A nanobody against an endonuclease: sequence changes at the interface

The target is an endonuclease, an enzyme that cuts nucleic acids, from the Terrabacteria group; the chain shown may be one domain of it. The binder is a nanobody of 125 residues. Every structure and every binding outcome described here comes from a prediction model, and none has been measured in an assay. Numbering is sequential along each chain shown, so nanobody positions do not follow an antibody numbering scheme.

Target sequence: MATVYLLHFARPISDAHTTQHYLGSTADLEKRLHQHQTGQSQARLPTVAHDLGIEMILARTWRGGHDLERRLKNRHEGKRLCPICNPRALARAGAQEK

Starting design: QVQLVESGGGSVQAGGSLRLSCAASGNISSFDRMGWFRQGPGKEREGVASIFPKYGSTYYTDSVKGRFTISQDNAKNTIYLQMNSLKPEDTAMYFCAGEDKNKPSTSPDEIYWYWGRGTQVTVSS

Folding the sequences together gives this model.
């Protein structure tokens, strides 16, 4: 089963850009997270973050594959999807109250 | 239906400690993420700490890093928040929450939470 995931970088990867997120998909998130944390994933942004010593935090997951990853990338900036950057989004969407 | 029940709240002097518990009536592995939120007087609800039960990954908001620790006990279907070095600004109603794994494919940006009823934490100076 494939998983779509969002990484939040603890700080931007450059002073000139505010990029702090990475969306990816994988069949094995545990293995993929290890690859990111050790600089072995060959993904550009996580590799840059690793090389700069920037903490990469797992912020969110979805059940889905490449089609879902593409939909999320096309419709949303990472910041708007991120519960770390946008804590109000956590409280309002789809909540079930008991 | 899944229910989340918080416990461990109360009153404590600044510098003190409390441990909150959140027991789930169902399997906590049914959640993508679980965590603690708080709402102080006149403030909006904010995330405090979270954990992905399957992966063990944790997150803490900056104001609690180094003071609070989230943990899980899968056998008891429970997550905990150990709160040390408490400050008056930590005074809030604390809510346990779990993010449902089953998100609608038509609205993947929406977050579907189960919420507890909350437990009050009051820190006096």
């Amino acid at each position: 089963m494939a998983t779509v995931y969002l990484l939040h970088f603890a700080r931007p990867i450059s002073d000139a850009h505010t990029t702090q997120h990475y969306l990816g998909s994988t069949a094995d998130l545990e293995k993929r997270l290890h690859q990111h944390q050790t600089g072995q994933s060959q993904a550009r942004l996580p590799t840059v973050a690793h090389d700069l010593g920037i903490e990469m935090i797992l912020a969110r997951t979805w059940r889905g594959g490449h089609d879902l990853e593409r939909r999320l990338k096309n419709r949303h900036e990472g910041k708007r999807l991120c519960p770390i950057c946008n804590p109000r989004a956590l409280a309002r969407a789809g909540a079930q109250e008991k | 239906q899944v229910q989340l029940v918080e416990s461990g709240g109360g009153s404590v002097q600044a510098g003190g400690s409390l441990r909150l518990s959140c027991a789930a009536s169902g399997n906590i592995s049914s959640f993508d993420r679980m965590g603690w939120f708080r709402q102080g007087p006149g403030k909006e609800r904010e995330g405090v700490a979270s954990i992905f039960p399957k992966y063990g990954s944790t997150y803490y908001t900056d104001s609690v890093k180094g003071r609070f620790t989230i943990s899980q006990d899968n056998a008891k279907n429970t997550i905990y928040l150990q709160m040390n070095s408490l400050k008056p600004e930590d005074t809030a109603m604390y809510f346990c929450a779990g993010e449902d794994k089953n998100k609608p494919s038509t609205s993947p940006d929406e977050i579907y939470w189960y919420w507890g009823r909350g437990t009050q934490v009051t820190v006096s100076s």

In its predicted pose, the starting design lays its second and third CDR loops across a target strand running from Ile57 to Arg63. In CDR2, binder Phe52 covers target Leu58, Ala59, Arg60 and Thr61, binder Tyr55 rests on target Leu29 and Glu30, and binder Tyr59 sits against target Ile57 and Ile84. In CDR3, the backbones of binder Pro108 and Glu110 hydrogen-bond to the strand, while binder Ile111 packs against target Arg60 and Leu90. At the edge, framework residue Glu44 of the binder forms a salt bridge with target Arg88. Each design below is built on the best design so far and compared with it.

1. Binding of the binder after Tyr59 to Lys, Asp109 to Pro and Tyr112 to Phe is predicted to be far worse than that of the best design so far, and none of the three is kept. In the best design so far, binder Tyr59 packs on target Ile57 and Ile84, binder Asp109 on target His76, and binder Tyr112 on target Gly94. The model settles on no reliable pose for the mutated binder, so its new contacts cannot be read. One likely cost is the exchange of an aromatic ring for a charged chain beside two isoleucines, but the mutations are not separated.

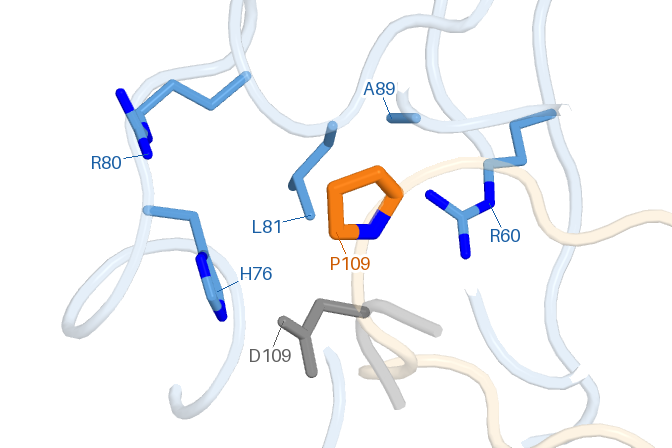
Asp109 to Pro, with the old side chain in gray, the new one in orange and target residues Arg60, His76, Arg80, Leu81 and Ala89 in blue; the variant is laid onto the earlier design's pose. Throughout, dashed lines are the polar contacts of just the one model drawn; the text counts only contacts that most of the models share.

2. Affinity for the target after Ser29 to Tyr, Asp32 to Glu and Ser105 to Pro: predicted to be about unchanged, so the best design so far stays as it is. Position 29 touches no target residue before or after. Asp32 of the binder only grazes target Thr61, whereas Glu32 packs on it and hydrogen-bonds to it. Against this, the backbone hydrogen bond from binder Ser105 to target Arg71 disappears with proline. The gain and the loss may offset each other.

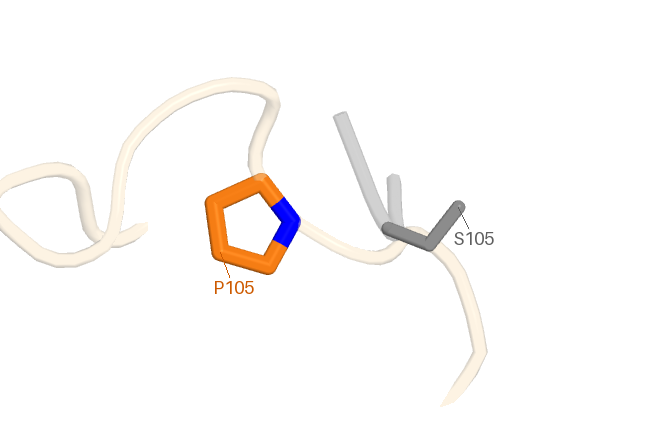
Ser105 to Pro, with the old binder laid onto the new pose; no target residue is close enough to be drawn.

3. If Asp32 to Leu, Ile111 to Glu and Tyr112 to Leu are introduced into the binder, binding to the target is expected to weaken greatly, and the design is set aside. Binder Ile111 had packed on target Arg60 and Leu90, and binder Tyr112 on target Gly94; the prediction offers no trustworthy replacement for these contacts. Glutamate probably suits the hydrophobic side chain of target Leu90 poorly, though the other two mutations may share the blame.

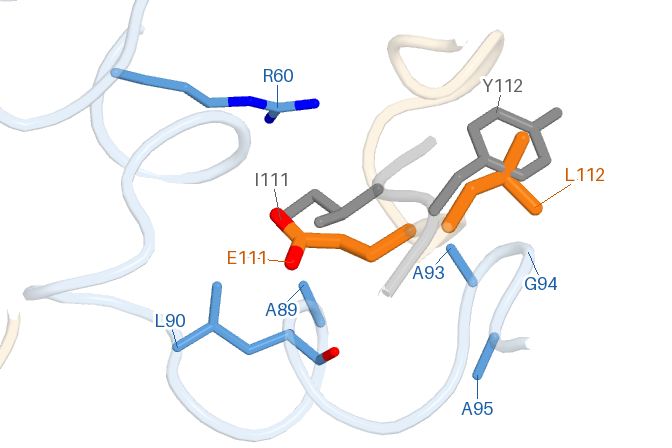
Ile111 to Glu and Tyr112 to Leu, laid onto the earlier design's pose, with target residues Arg60, Ala89, Leu90, Ala93, Gly94 and Ala95.

4. The model estimates that Tyr55 to His, Asp109 to Ser and Ile111 to Leu together diminish binding by a large margin; all three are dropped. The residues replaced had packed on target Leu29 and Glu30 (Tyr55), His76 (Asp109), and Arg60 and Leu90 (Ile111). The mutated complex is too uncertain to show what takes their place. Histidine is smaller and more polar than tyrosine, so it may cover target Leu29 less well. Leucine at 111 remains hydrophobic, and its share in the loss is unclear.

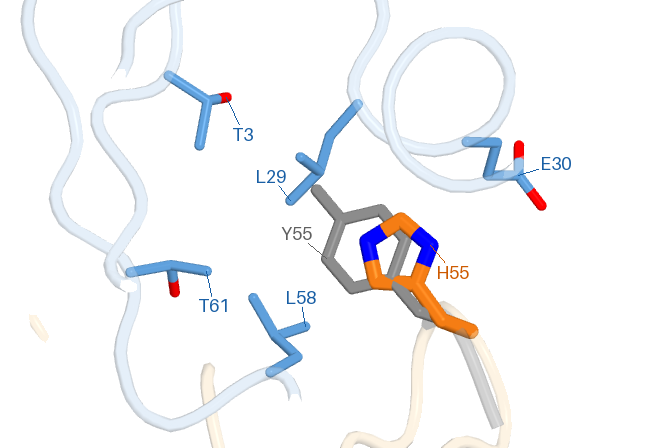
Tyr55 to His, laid onto the earlier design's pose, with target residues Thr3, Leu29, Glu30, Leu58 and Thr61.

5. The predicted binding outcome for Tyr59 to Val and Lys103 to Phe, with the best design so far as the point of comparison, is a loss, and neither mutation is retained. Binder Tyr59 had packed on target Ile57 and Ile84. Binder Lys103 had packed on target Trp62, its side chain also hydrogen-bonding to the backbone of target Thr61. No dependable pose emerges for the pair. Phenylalanine cannot make that side-chain hydrogen bond, which may be part of the cost, alongside the smaller residue at 59.

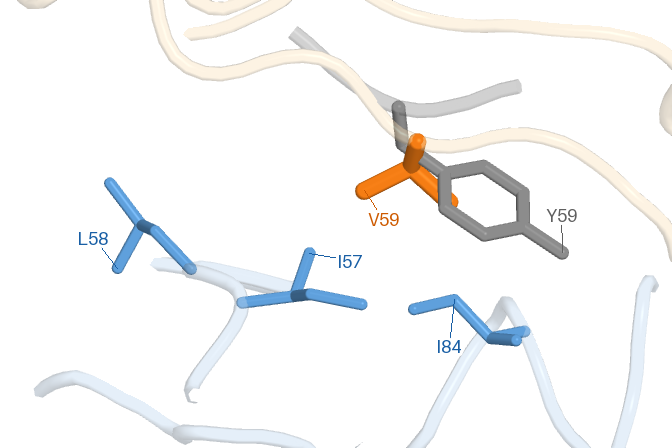
Tyr59 to Val, with target residues Ile57, Leu58 and Ile84.

6. Binding of the binder after Arg33 to Tyr and Glu110 to Arg is predicted to be about on par with that of the best design so far, which therefore remains the reference. Tyr33 of the binder packs on target Pro83 just as Arg33 did. At position 110 the hydrogen bond to target Arg60 comes from the binder's backbone, which probably explains why it survives even a reversal of side-chain charge. Elsewhere, binder Phe37 gains a contact with target Pro87, and binder Ser57 loses one with target Leu58.

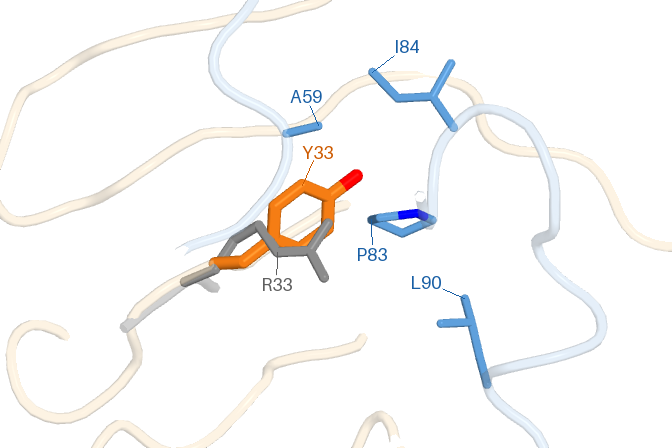
Arg33 to Tyr, with target residues Ala59, Pro83, Ile84 and Leu90.

7. Affinity for the target after Asp32 to Tyr, Tyr112 to Phe and Tyr114 to Leu: predicted to be strongly reduced, and the design goes no further. Before the change, binder Tyr112 packs on target Gly94 and binder Tyr114 on target Gln96, while binder Asp32 makes only slight contact with target Thr61. Afterward the modelled arrangement is unreliable. Both CDR3 mutations remove a tyrosine hydroxyl, and this loss of polarity may matter near target Gln96, but the contacts do not prove it.

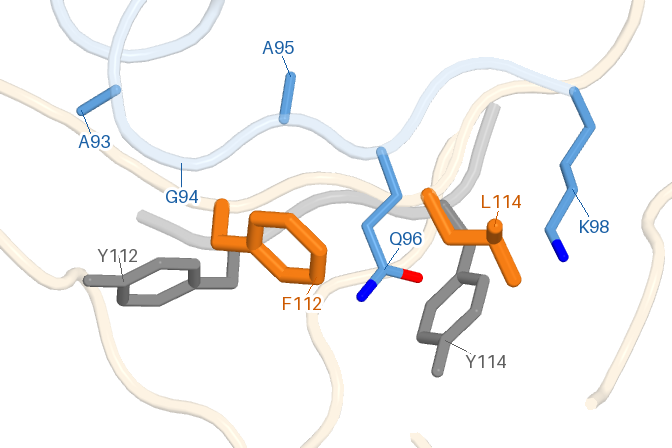
Tyr112 to Phe and Tyr114 to Leu, laid onto the earlier design's pose, with target residues Ala93, Gly94, Ala95, Gln96 and Lys98.

8. If Phe52 to Ile, Ser57 to Met and Pro108 to Lys are introduced into the binder, binding to the target is expected to weaken by a large amount; the best design so far is unchanged. Binder Phe52 had spanned target residues Leu58 to Thr61, and binder Ser57 had touched target Leu58. Binder Pro108 had packed on target Leu68, Arg71 and Leu72, with backbone hydrogen bonds to target Arg60 and Trp62. None of this can be traced with confidence in the new model. Isoleucine is smaller than phenylalanine and probably covers less of the strand.

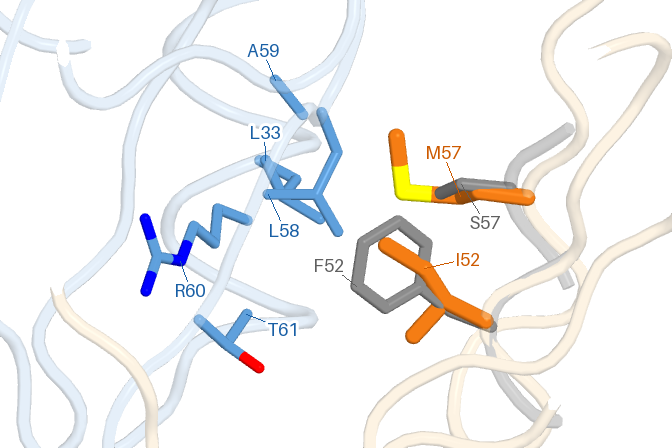
Phe52 to Ile and Ser57 to Met, laid onto the earlier design's pose, with target residues Leu33, Leu58, Ala59, Arg60 and Thr61.

9. The model estimates that Arg33 to Leu, Tyr55 to Trp and Ile111 to Tyr together diminish binding, and the three are discarded. The original binder residues pack on target Pro83 (Arg33), on Leu29 and Glu30 (Tyr55), and on Arg60 and Leu90 (Ile111). The model gives no firm picture of the replacements. All three new side chains could in principle pack against nonpolar surface, so the known contacts do not explain the loss or assign it to one position.

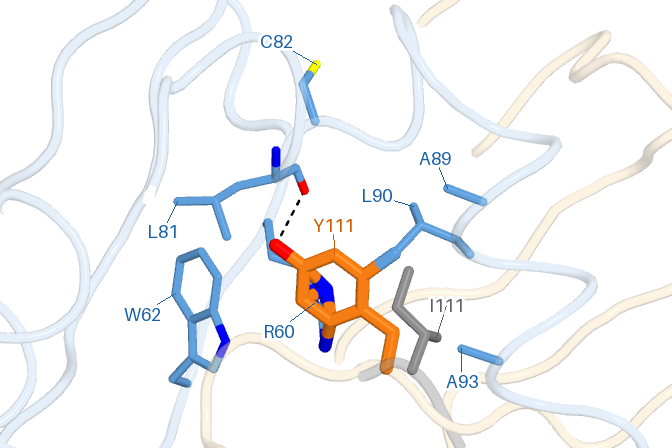
Ile111 to Tyr, with target residues Arg60, Trp62, Leu81, Cys82, Ala89, Leu90 and Ala93.

10. The predicted binding outcome for Phe52 to Ile, Tyr59 to Arg and Ile111 to Phe, against the best design so far, is a large loss, and nothing is carried forward. The mutations fall on three packing residues of the binder: Phe52 over the target strand from Leu58 to Thr61, Tyr59 against target Ile57 and Ile84, and Ile111 against target Arg60 and Leu90. The resulting pose is not credible enough to interpret. Arginine at 59 probably fits poorly beside the two isoleucines, although any of the three could contribute.

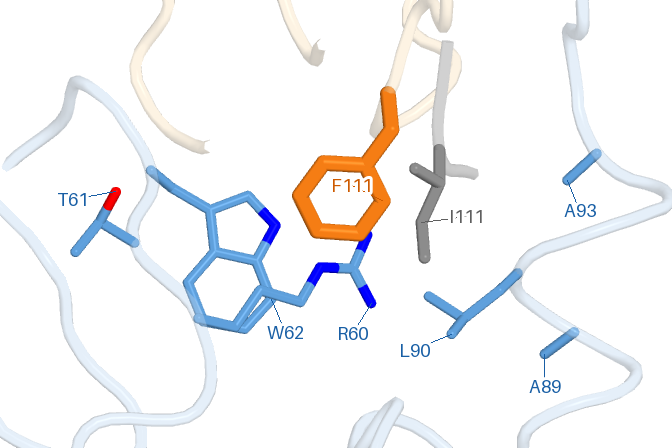
Ile111 to Phe, laid onto the earlier design's pose, with target residues Arg60, Thr61, Trp62, Ala89, Leu90 and Ala93.

11. Binding of the binder after Asp109 to Gly and Ile111 to Pro is predicted to be far worse than that of the best design so far, which stands. Binder Asp109 had packed on target His76, and binder Ile111 on target Arg60 and Leu90. The new complex is not modelled securely. Glycine has no side chain with which to replace the contact at His76, a plausible part of the cost, but the effect of proline at 111 cannot be separated from it.

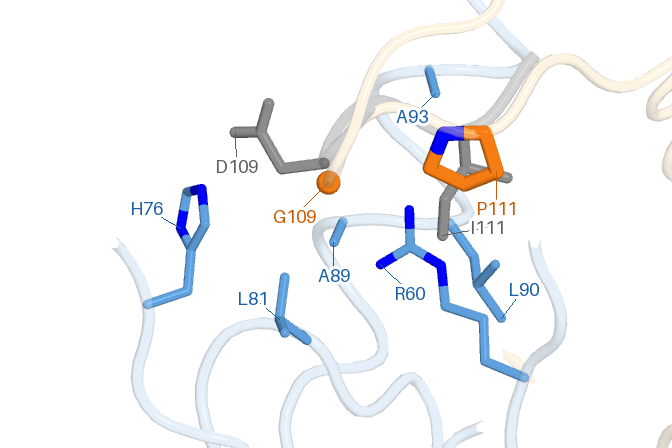
Ile111 to Pro and Asp109 to Gly, with target residues Arg60, His76, Leu81, Ala89, Leu90 and Ala93.

12. Affinity for the target after Tyr59 to Ser, Ser105 to Arg and Glu110 to Gln: predicted to be greatly reduced, so all three are rejected. Binder Tyr59 had packed on target Ile57 and Ile84, while the backbones of binder Ser105 and Glu110 had hydrogen-bonded to target Arg71 and Arg60 respectively. What replaces these contacts remains unresolved. Serine is small and polar, and probably leaves the two isoleucines poorly covered; the contributions of the other mutations are unknown.

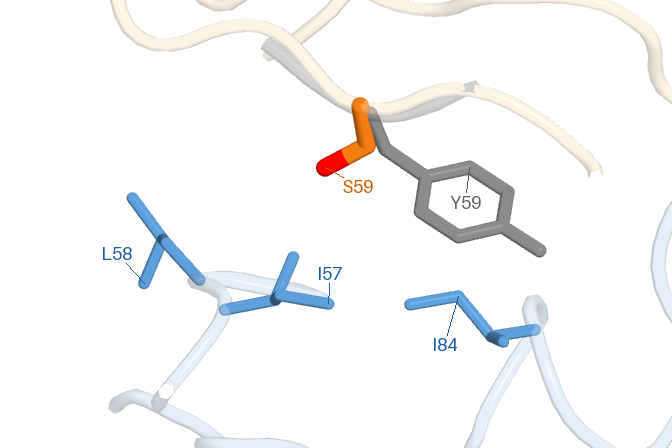
Tyr59 to Ser, laid onto the earlier design's pose, with target residues Ile57, Leu58 and Ile84.

13. If Asp32 to Glu, Arg33 to Gln and Asn102 to Ser are introduced into the binder, binding to the target is expected to improve, and this becomes the best design so far. Glu32 of the binder packs on target Thr61 and hydrogen-bonds to it, where Asp32 made only slight contact. Gln33 gives up the packing of Arg33 on target Pro83 and lightly touches target Ala59. Position 102 has no lasting target contact in either version. Binder Trp115 now packs on target Gln96 in place of binder Tyr114. The longer reach of glutamate may help, but the same mutation appears in design 2 without a net gain, so the contacts do not fully explain the improvement.

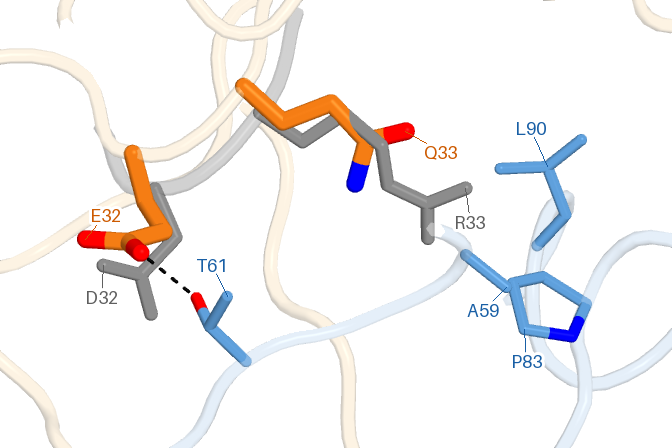
Arg33 to Gln and Asp32 to Glu, with target residues Ala59, Thr61, Pro83 and Leu90.

14. The model estimates that Phe52 to Arg, Pro104 to Phe and Pro108 to Ser together diminish binding severely, and the best design so far keeps its original residues at these positions. There, binder Phe52 packs on target Leu58, Ala59 and Arg60, and binder Pro108 packs on target Leu81 with a backbone hydrogen bond to target Arg60. Binder Pro104 has no steady contact. The mutated pose is too doubtful to read. Arginine at 52 would bring a positive charge toward target Arg60, a likely source of repulsion, though not demonstrably the only fault.

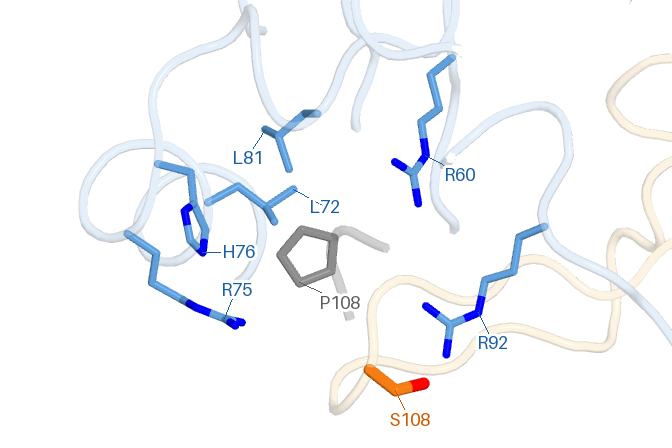
Pro108 to Ser, laid onto the earlier design's pose, with target residues Arg60, Leu72, Arg75, His76, Leu81 and Arg92.

15. The predicted binding outcome for Ser29 to Tyr, Tyr55 to Trp and Ser105 to Pro, compared with the best design so far, is a gain, and all three are carried forward. Trp55 of the binder keeps target Leu29 and Glu30, adds Leu58 and gives up Leu33. Tyr29 has no steady target contact, and Pro105 loses only a faint touch on target Trp62. The whole pose shifts: binder Phe37 and Arg45 now pack on target Ala91, and binder Glu46 on target Pro87. In exchange, packing is lost between binder Glu32 and target Thr61, binder Tyr59 and target Ile57, and binder Trp115 and target Gln96. The added framework contacts may outweigh these losses, but no single mutation can be credited.

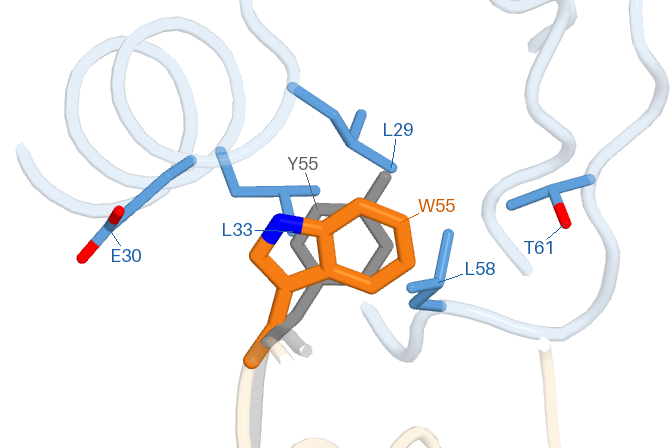
Tyr55 to Trp, with target residues Leu29, Glu30, Leu33, Leu58 and Thr61.

16. Binding of the binder after Trp55 to Tyr and Trp113 to Phe is predicted to be better than that of the best design so far, and both mutations are adopted. The first restores the starting residue at position 55. Tyr55 of the binder now packs on target Leu29, Glu30, Leu33 and Leu58, regaining Leu33 without losing the others. Phe113 packs on target Leu90, as Trp113 did. A salt bridge between binder Glu46 and target Arg88 is lost. The fuller packing around Tyr55 may compensate, although the two mutations are not tested apart.

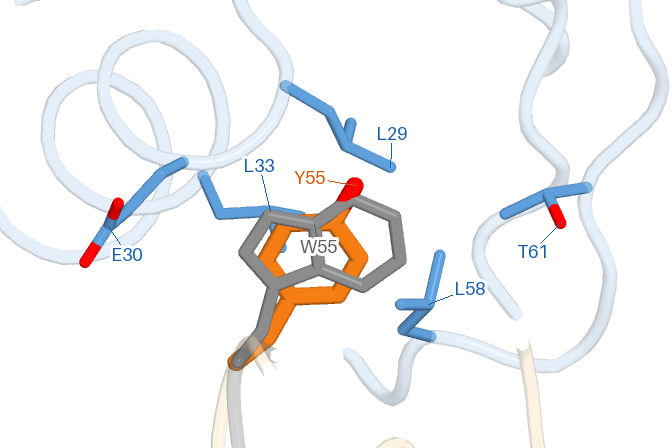
Trp55 to Tyr, with target residues Leu29, Glu30, Leu33, Leu58 and Thr61.

This last design is the best overall, and is predicted to bind far better than the starting design. It differs from the start by Ser29 to Tyr, Asp32 to Glu, Arg33 to Gln, Asn102 to Ser, Ser105 to Pro and Trp113 to Phe.

Final design: QVQLVESGGGSVQAGGSLRLSCAASGNIYSFEQMGWFRQGPGKEREGVASIFPKYGSTYYTDSVKGRFTISQDNAKNTIYLQMNSLKPEDTAMYFCAGEDKSKPPTSPDEIYFYWGRGTQVTVSS

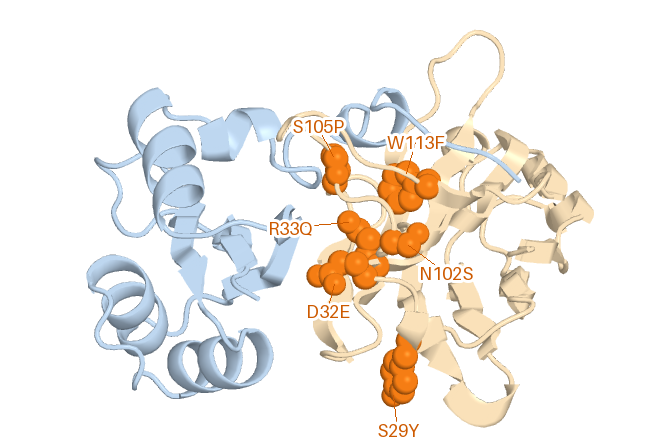
The whole final complex, with the target in pale blue, the binder in pale orange, and the side chains that differ from the start as orange spheres.

Taken together, the predictions favor a binder that keeps aromatic side chains in CDR2. Phe52 covers target Leu58 and Ala59, and both isoleucine and arginine there appear only in losing designs. Tyr59 packs against target Ala59, Pro83 and Ile84 in the final pose, and lysine, valine, arginine and serine all accompany losses. At position 55 an aromatic residue near target Leu29 and Leu58 seems suitable: tyrosine is in the final design, while tryptophan appears in one loss and one gain.

In CDR3, the predictions favor keeping Ile111 against target Leu90 and Ala93. Five replacements there, including the similar leucine, all occur in losing designs, always with other mutations. Asp109 is also best kept: it forms a salt bridge with target Arg80 in the final pose, and proline, serine and glycine each accompany a large loss. Pro108 likewise has no successful substitute among lysine and serine. Phenylalanine is accepted at 113, where it meets target Leu90. Position 110 tolerates arginine in one design, consistent with a contact made through the backbone.

At the edges, this target offers arginines that suit acidic partners: binder Glu44 forms salt bridges with target Arg88 and Arg92, although that position is never varied. Glu32 can hydrogen-bond to target Thr61, and position 33 accepts tyrosine or glutamine in designs that hold or gain. What the predictions advise against is placing charge or small polar groups against the target's hydrophobic patches, or disturbing several packing residues at once. Because most mutations are tested in groups, these preferences remain inferences about positions, not proven effects of single residues.